# Side-chain swaps in a nanobody against a ParE-like toxin domain

The target was a bacterial ParE-like toxin domain-containing protein. The surface that the nanobody covered was a stretch of beta sheet bordered by loops and helices, with aliphatic and aromatic side chains lying among arginines and glutamates.

Target sequence: MTSRTTERFRSAYANLPDQVRRRVREAYRRFRDNPRHPSLQFRQVHTARPIYSARVGLGYRALAVIEGELIIWFWIGTHAEYDRLLRSL

Starting nanobody: EVQLVESGGGLVQPGGSLTLSCAASGFTEERLIDAWYRQAPGKKRELVAGIGILNSTKYMDSVKGRFTISRDNAKNSVYLQMNSLRAEDTAVYYCAAWSVDNIARDYWGQGTLVTVSS

Computed backbone of the complex, before any changes:
Amino acid sequence: MTSRTTERFRSAYANLPDQVRRRVREAYRRFRDNPRHPSLQFRQVHTARPIYSARVGLGYRALAVIEGELIIWFWIGTHAEYDRLLRSL
Amino acid sequence: EVQLVESGGGLVQPGGSLTLSCAASGFTEERLIDAWYRQAPGKKRELVAGIGILNSTKYMDSVKGRFTISRDNAKNSVYLQMNSLRAEDTAVYYCAAWSVDNIARDYWGQGTLVTVSS
């Protein structure tokens, strides 16, 4: 599985508090080792589109899209922002 | 500003061929899916063909083997090659894109009319 990030994801990541950025790096390591790691709760969150969610910790979640062996991380934010985004889908 | 502009529609005889083009501009991130939809008078808009970022393709059953979707990333353009056209292919054809710029809804072109008639 090949992992990529969008510029918007990287910008959002850079604006996170230091503690949250460390948790993102830890979550990504767990994902790379085992996408099914229980702490990630990695799952599809849209019925028609290949949008997936991962739990980062500290009240943050990340979203990705998957096509074949490619995963593209495009969003990271608080759980409140995540809930609002999912309702708009 | 994001724009999708279709071209290539027109009048064609049954059994004929036509190539539709869609020029994309104004996207700041990659488009995840490019697609063609069509809508005939009095009918619901329906997906005709889609192409993903890795060039995986999907077609509605009635067009499989006759239509081909393709993309030219250098020209920022998406194409629909339509062969063996039938009267039931008559519709306004729309280019659509799904992008991480806005995952909630697709971006849409204005449409191009294809008429298949004798």

All structures and binding outcomes here were computed, and none was measured in the lab. Residues are numbered sequentially along each chain, not by an antibody scheme. Each round made one or more swaps in the parent, the best nanobody up to that point.

1. The swaps were E29D in CDR1 and L54R and S56R in CDR2. Glu29 had rested on target Thr6 and hydrogen-bonded to the backbone of Glu7 and Arg8. Binder Leu54 had lain against target Glu67 and Leu70, and both its backbone and binder Ser56 had hydrogen-bonded to Glu67. When these swaps were introduced, predicted binding was weakened, and the parent stayed. Asp29 kept only target Thr6, the new arginines hardly reached the target, and binder Ile53 lost its backbone bond to Glu67. Offering positive charge to a glutamate apparently did not make up for the lost hydrogen bonds.

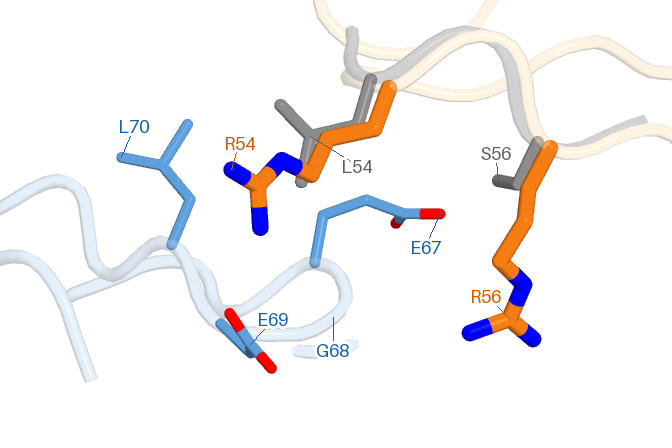
L54R and S56R beside target Glu67, Glu69 and Leu70, with old side chains gray, new ones orange and target residues blue. Dashes in these pictures mark polar contacts in a single prediction; the text counts only contacts that most of the models share.

2. G52L added a side chain in CDR2, where glycine had only grazed target Glu67. Applied to the parent, it was predicted to be neutral for binding and was not kept. Leu52 met target Pro50 and Glu67, binder Leu32 reached target Ile72 and Phe74, and binder Ile33 reached target Arg49. Binder Glu29 and Ile53 gave up contacts, however, so gains and losses may have cancelled.

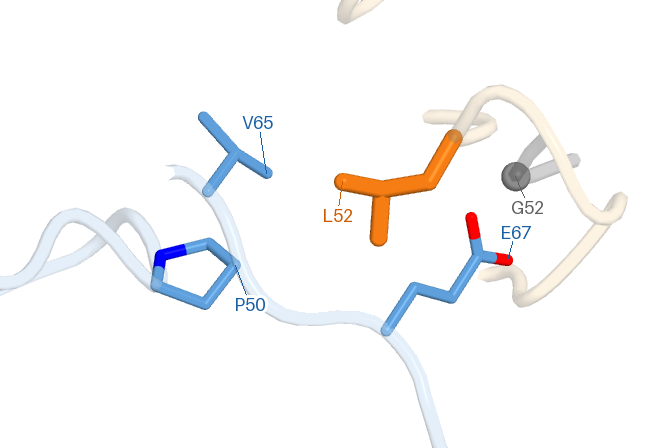
G52L with target Pro50, Val65 and Glu67.

3. E29L and I33W in CDR1 came with I103V in CDR3. Glu29 had bonded to the target backbone at Glu7 and Arg8, Ile33 had brushed target Arg49, and Ile103 had sat on target Ile51 and Phe74. In the prediction, the set seemed highly unfavorable to binding, and it was dropped. The nanobody could no longer be placed reliably. Leucine's inability to form side-chain hydrogen bonds, tryptophan's bulk or valine's shorter reach could each have contributed.

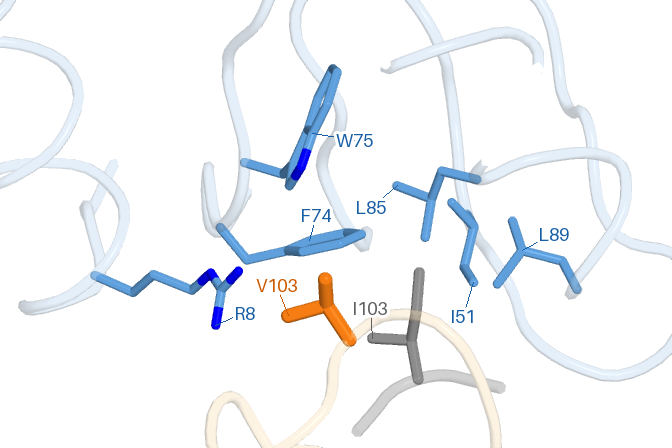
I103V with target Ile51, Phe74, Trp75 and Leu85.

4. This round combined G52H, L54E and I103Y. Gly52 had skimmed target Glu67, binder Leu54 had engaged target Glu67 and Leu70, and binder Ile103 had covered target Ile51 and Phe74. Introducing the swaps left predicted binding about the same, so the parent remained. His52 hydrogen-bonded to target Glu67, Tyr103 lay on target Trp75 and Leu85, and binder Trp98 and Val100 gained packing. Binder Glu54 scarcely met Glu67, perhaps through charge repulsion, and binder Glu29 and Ile53 lost hydrogen bonding. The trade appeared roughly even.

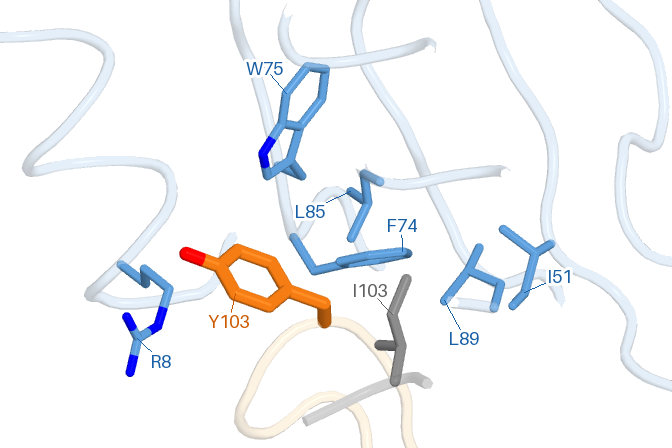
I103Y with target Ile51, Phe74, Trp75 and Leu85.

5. G52H was tried alone, replacing the glycine that lightly touched target Glu67. Its effect on the predicted hold was to make it far looser, and it was discarded. No dependable binding geometry emerged. Histidine had been tolerated in round 4, so its effect probably depended on the accompanying swaps, though the contacts did not show how.

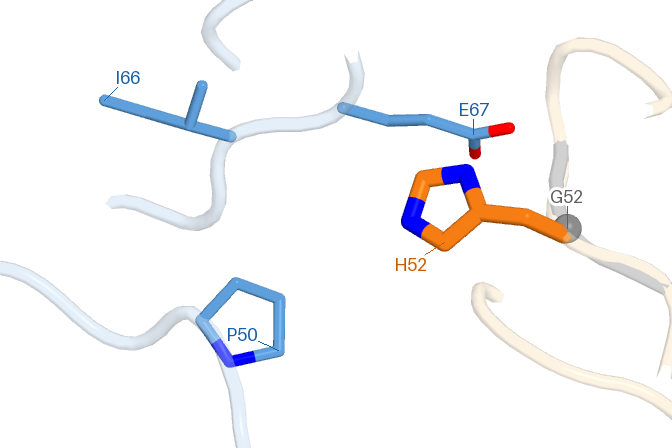
G52H laid onto the parent's pose, with target Pro50, Ile66 and Glu67.

6. E29T was paired with G52H. Glu29 had held the target backbone at Glu7 and Arg8, while Gly52 had made only glancing contact with target Glu67. The prediction was that, if these swaps were made, binding would probably be severely compromised, and neither was kept. The placement was again uncertain. Since G52H alone had also done badly, little could be learned about threonine.

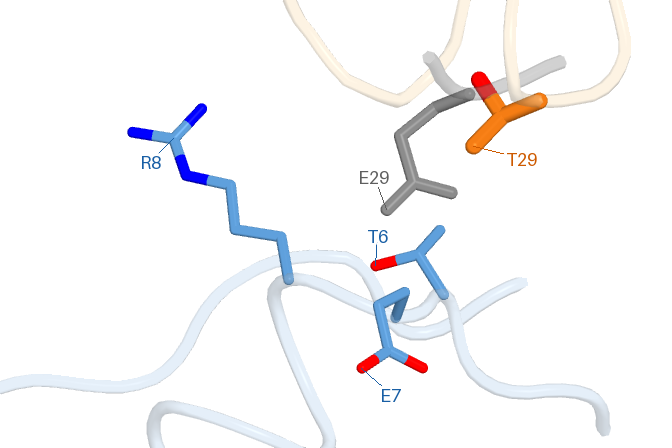
E29T with target Thr6, Glu7 and Arg8.

7. I33L, N55S and D106K altered all three CDRs. Ile33 had brushed target Arg49, Asn55 had brushed target Glu67, and Asp106 had formed a salt bridge with Arg49. When the swaps entered the parent, computed binding was greatly weakened, and they were set aside. No trustworthy complex resulted. The charge reversal was the natural suspect, since it put a lysine opposite an arginine, but it was not isolated here.

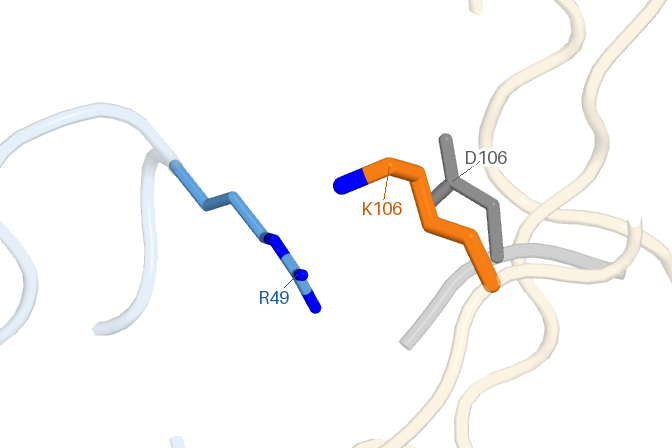
D106K with target Arg49.

8. D106R alone replaced the aspartate that paired with target Arg49. Applied to the parent, it was predicted to be detrimental to binding and was rejected. The model settled on no clear arrangement. A likely reason was that an attraction had become a repulsion between arginines.

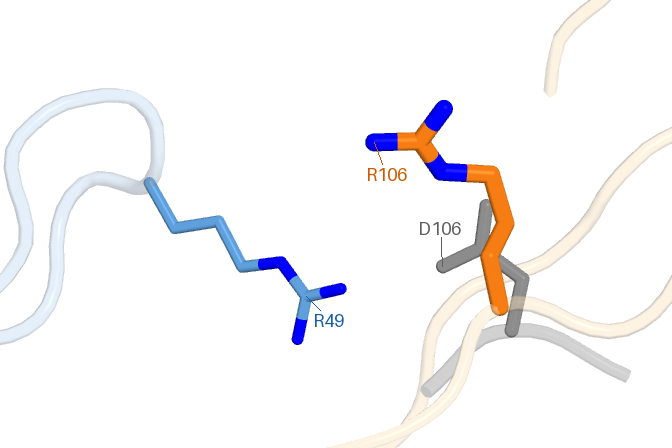
D106R with target Arg49.

9. W98Y, D101L and D106S all fell in CDR3. Trp98 had spanned target Arg49, Pro50, Ile51 and Val65. The backbone of binder Asp101 had bonded to target Arg8, and binder Asp106 had paired with Arg49. These swaps seemed strongly unfavorable to modelled binding, and the parent stood. The position on the target was too uncertain to read contacts from, but a smaller ring and a missing negative charge were plausible causes.

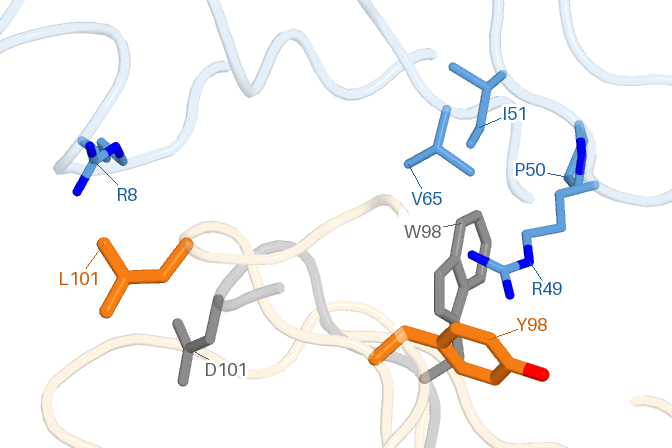
W98Y and D101L with target Arg8, Arg49, Pro50, Ile51 and Val65.

10. E29D and G52L were combined with V100P. Glu29 had contacted target Thr6 through Arg8, Gly52 had grazed target Glu67, and Val100 had leaned on target Phe74. Introducing the swaps raised predicted binding, and this design became the parent. Asp29 kept the bonds to the target backbone without the close approach of like charges at target Glu7. Leu52 pressed on Glu67, while binder Leu32 and Ile33 gained the packing seen in round 2. Pro100 touched target Thr6, Arg8 and Phe74, and its backbone bonded to Arg8. Proline may have steadied CDR3 in a suitable shape, although no single swap could be credited.

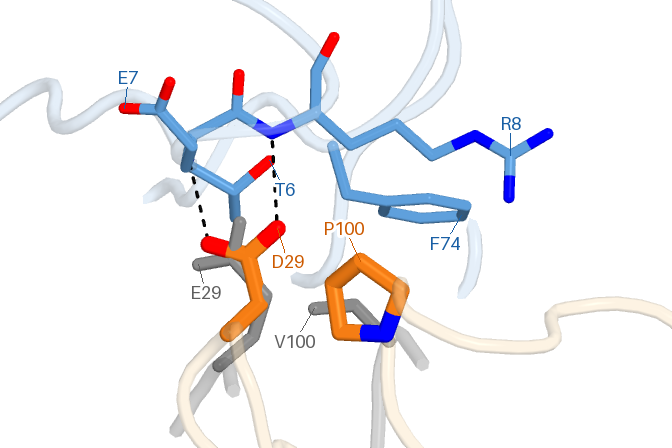
E29D and V100P with target Thr6, Glu7, Arg8 and Phe74.

11. The swaps were L52K and I103D. Leu52 had rested on target Glu67, and Ile103 in this parent lay against target Phe74, Trp75 and Leu85. The change left the predicted hold much looser and was not carried forward. No reliable complex was found. Burying aspartate among nonpolar side chains would cost it its surrounding water, a likely penalty, though the lysine may also have mattered.

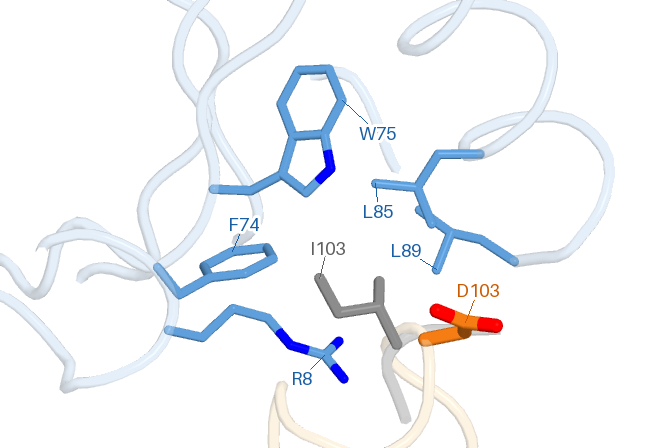
I103D with target Phe74, Trp75 and Leu85.

12. D29Q, P100S and D101E came together. Asp29 had bonded to the target backbone at Glu7 and Arg8, Pro100 had fitted against target Thr6, Arg8 and Phe74, and Asp101 had skimmed Arg8. If these swaps were made, the model suggested, binding would probably be compromised, so the parent was retained. Gln29 kept only packing on Glu7, and Ser100 only on Thr6. New contacts elsewhere, including a hydrogen bond from binder Tyr37 to target Arg49, apparently did not repay the bonds lost around Arg8.

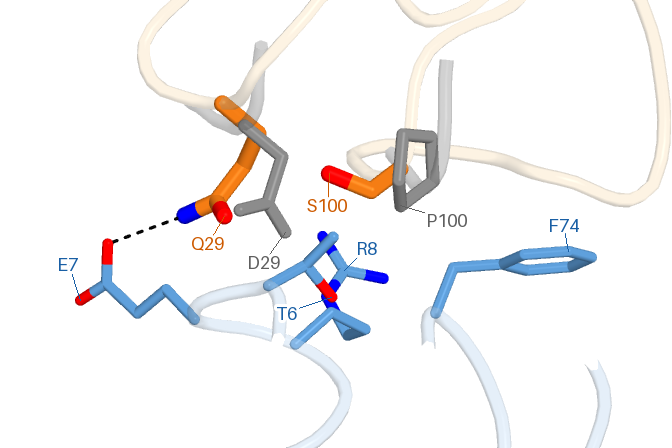
P100S and D29Q with target Thr6, Glu7, Arg8 and Phe74.

13. D29E restored the original glutamate, alongside A104T in CDR3. Asp29 had contacted target Thr6 through Arg8, and Ala104 had hardly reached target Ser88. When the pair was introduced, predicted binding improved, giving a new parent. Glu29 preserved the backbone hydrogen bonds but left Thr6, and binder Leu32 slipped off target Phe74. Thr104 now sat against Ser88. Its larger side chain may have filled a gap beside that helix, but the swaps were not tested separately.

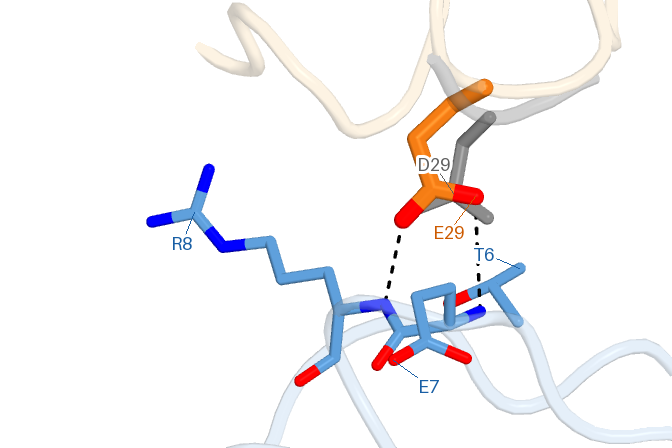
D29E with target Thr6, Glu7 and Arg8.

14. E30G in CDR1 accompanied N55Y in CDR2. Glu30 had formed a salt bridge with target Arg4, and the backbone of Asn55 had bonded to target Glu67. Applied to the parent, the pair was predicted to be very detrimental to binding and was dropped. Tyr55 kept the backbone bond, whereas Gly30 made no lasting contact. Despite some gains elsewhere, binder Leu32 lost target Ile72, and binder Lys58 lost its bond to the backbone of target Ala48. The missing salt bridge or a more flexible CDR1 might explain this, though tyrosine could not be cleared.

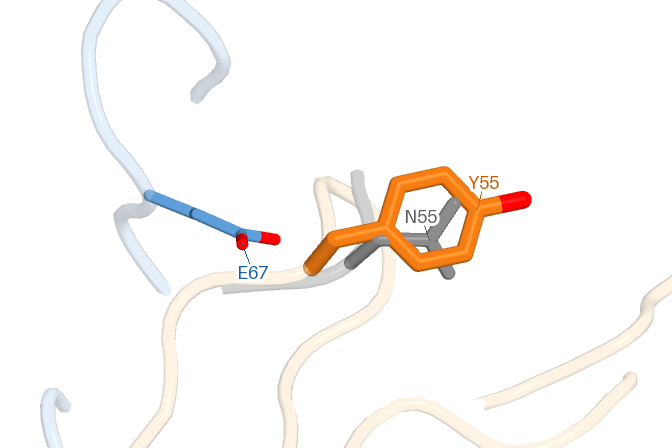
N55Y with target Glu67.

15. The swaps were E29D, P100V and I103V. Glu29 had bonded to the backbone of target Glu7 and Arg8, Pro100 had met target Thr6, Arg8 and Phe74, and Ile103 had nestled among target Arg8, Phe74, Trp75 and Leu85. The set seemed unfavorable to computed binding and was not adopted. Val100 reproduced proline's contacts, but Val103 lost Arg8 and Trp75, and Asp29 sat close to the like charge of Glu7. Poorer filling, repulsion or lost loop rigidity could each have played a part.

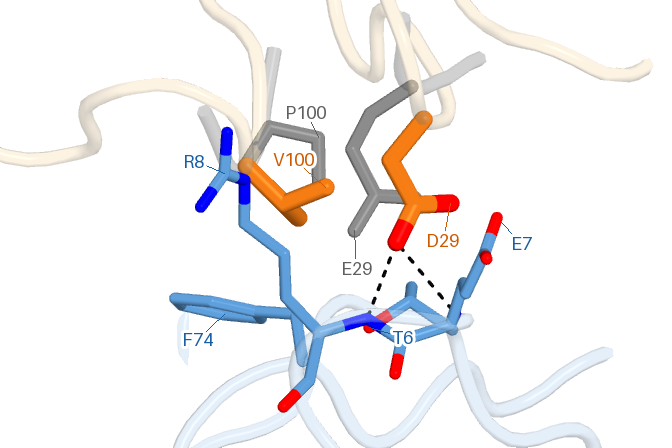
E29D and P100V with target Thr6, Glu7, Arg8 and Phe74.

16. I103L moved the branch point of the side chain lying among target Arg8, Phe74, Trp75 and Leu85. Introducing it raised predicted binding, and it was kept. Leu103 touched the same residues. Binder Leu32 regained target Phe74 as binder Pro100 left it, and binder Ile53 reached target Ile72. The gain belonged to this lone swap, perhaps because leucine's shape let the other loops settle more closely.

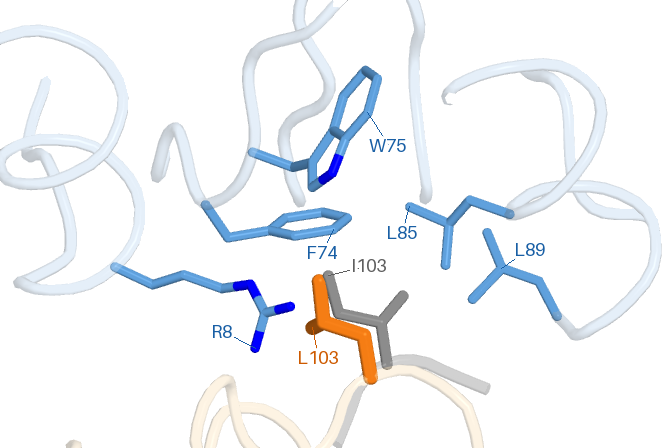
I103L with target Arg8, Phe74, Trp75 and Leu85.

The best design came from round 16 and was predicted to bind far better than the starting nanobody. It carried G52L, V100P, I103L and A104T, with position 29 back at glutamate.

Final nanobody: EVQLVESGGGLVQPGGSLTLSCAASGFTEERLIDAWYRQAPGKKRELVAGILILNSTKYMDSVKGRFTISRDNAKNSVYLQMNSLRAEDTAVYYCAAWSPDNLTRDYWGQGTLVTVSS

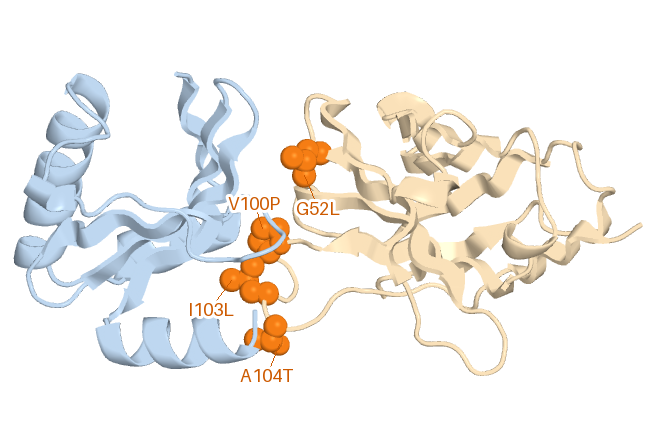
The final complex, with the target pale blue, the binder pale orange and side chains that differ from the start as orange spheres.

The predictions favored a binder that covered the target's nonpolar face with well-fitted hydrophobic side chains. Binder Trp98 lay over target Ile51, Val65, Phe74 and Leu89, binder Leu32 over target Ile72 and Phe74, and binder Leu103 against target Phe74, Trp75 and Leu85. Leucine outperformed isoleucine at 103, while the binder's Leu52, Pro100 and Thor104 were supported only as parts of combinations.

Around that face, they favored an acidic residue at binder position 29 to bond with the backbone of target Glu7 and Arg8, and aspartate at binder position 106 to pair with target Arg49. Target Glu67 was held by the binder's backbone from 53 to 56 and by its Ser56 side chain. Binder Glu30 seemed worth keeping, although its salt bridge was not among the final contacts.

The clearest things to avoid were a positive charge at binder position 106 and histidine introduced alone at 52. With less certainty, because they came with other swaps, the predictions also disfavored positive side chains in CDR2, uncharged residues at 29, and valine or aspartate at 103.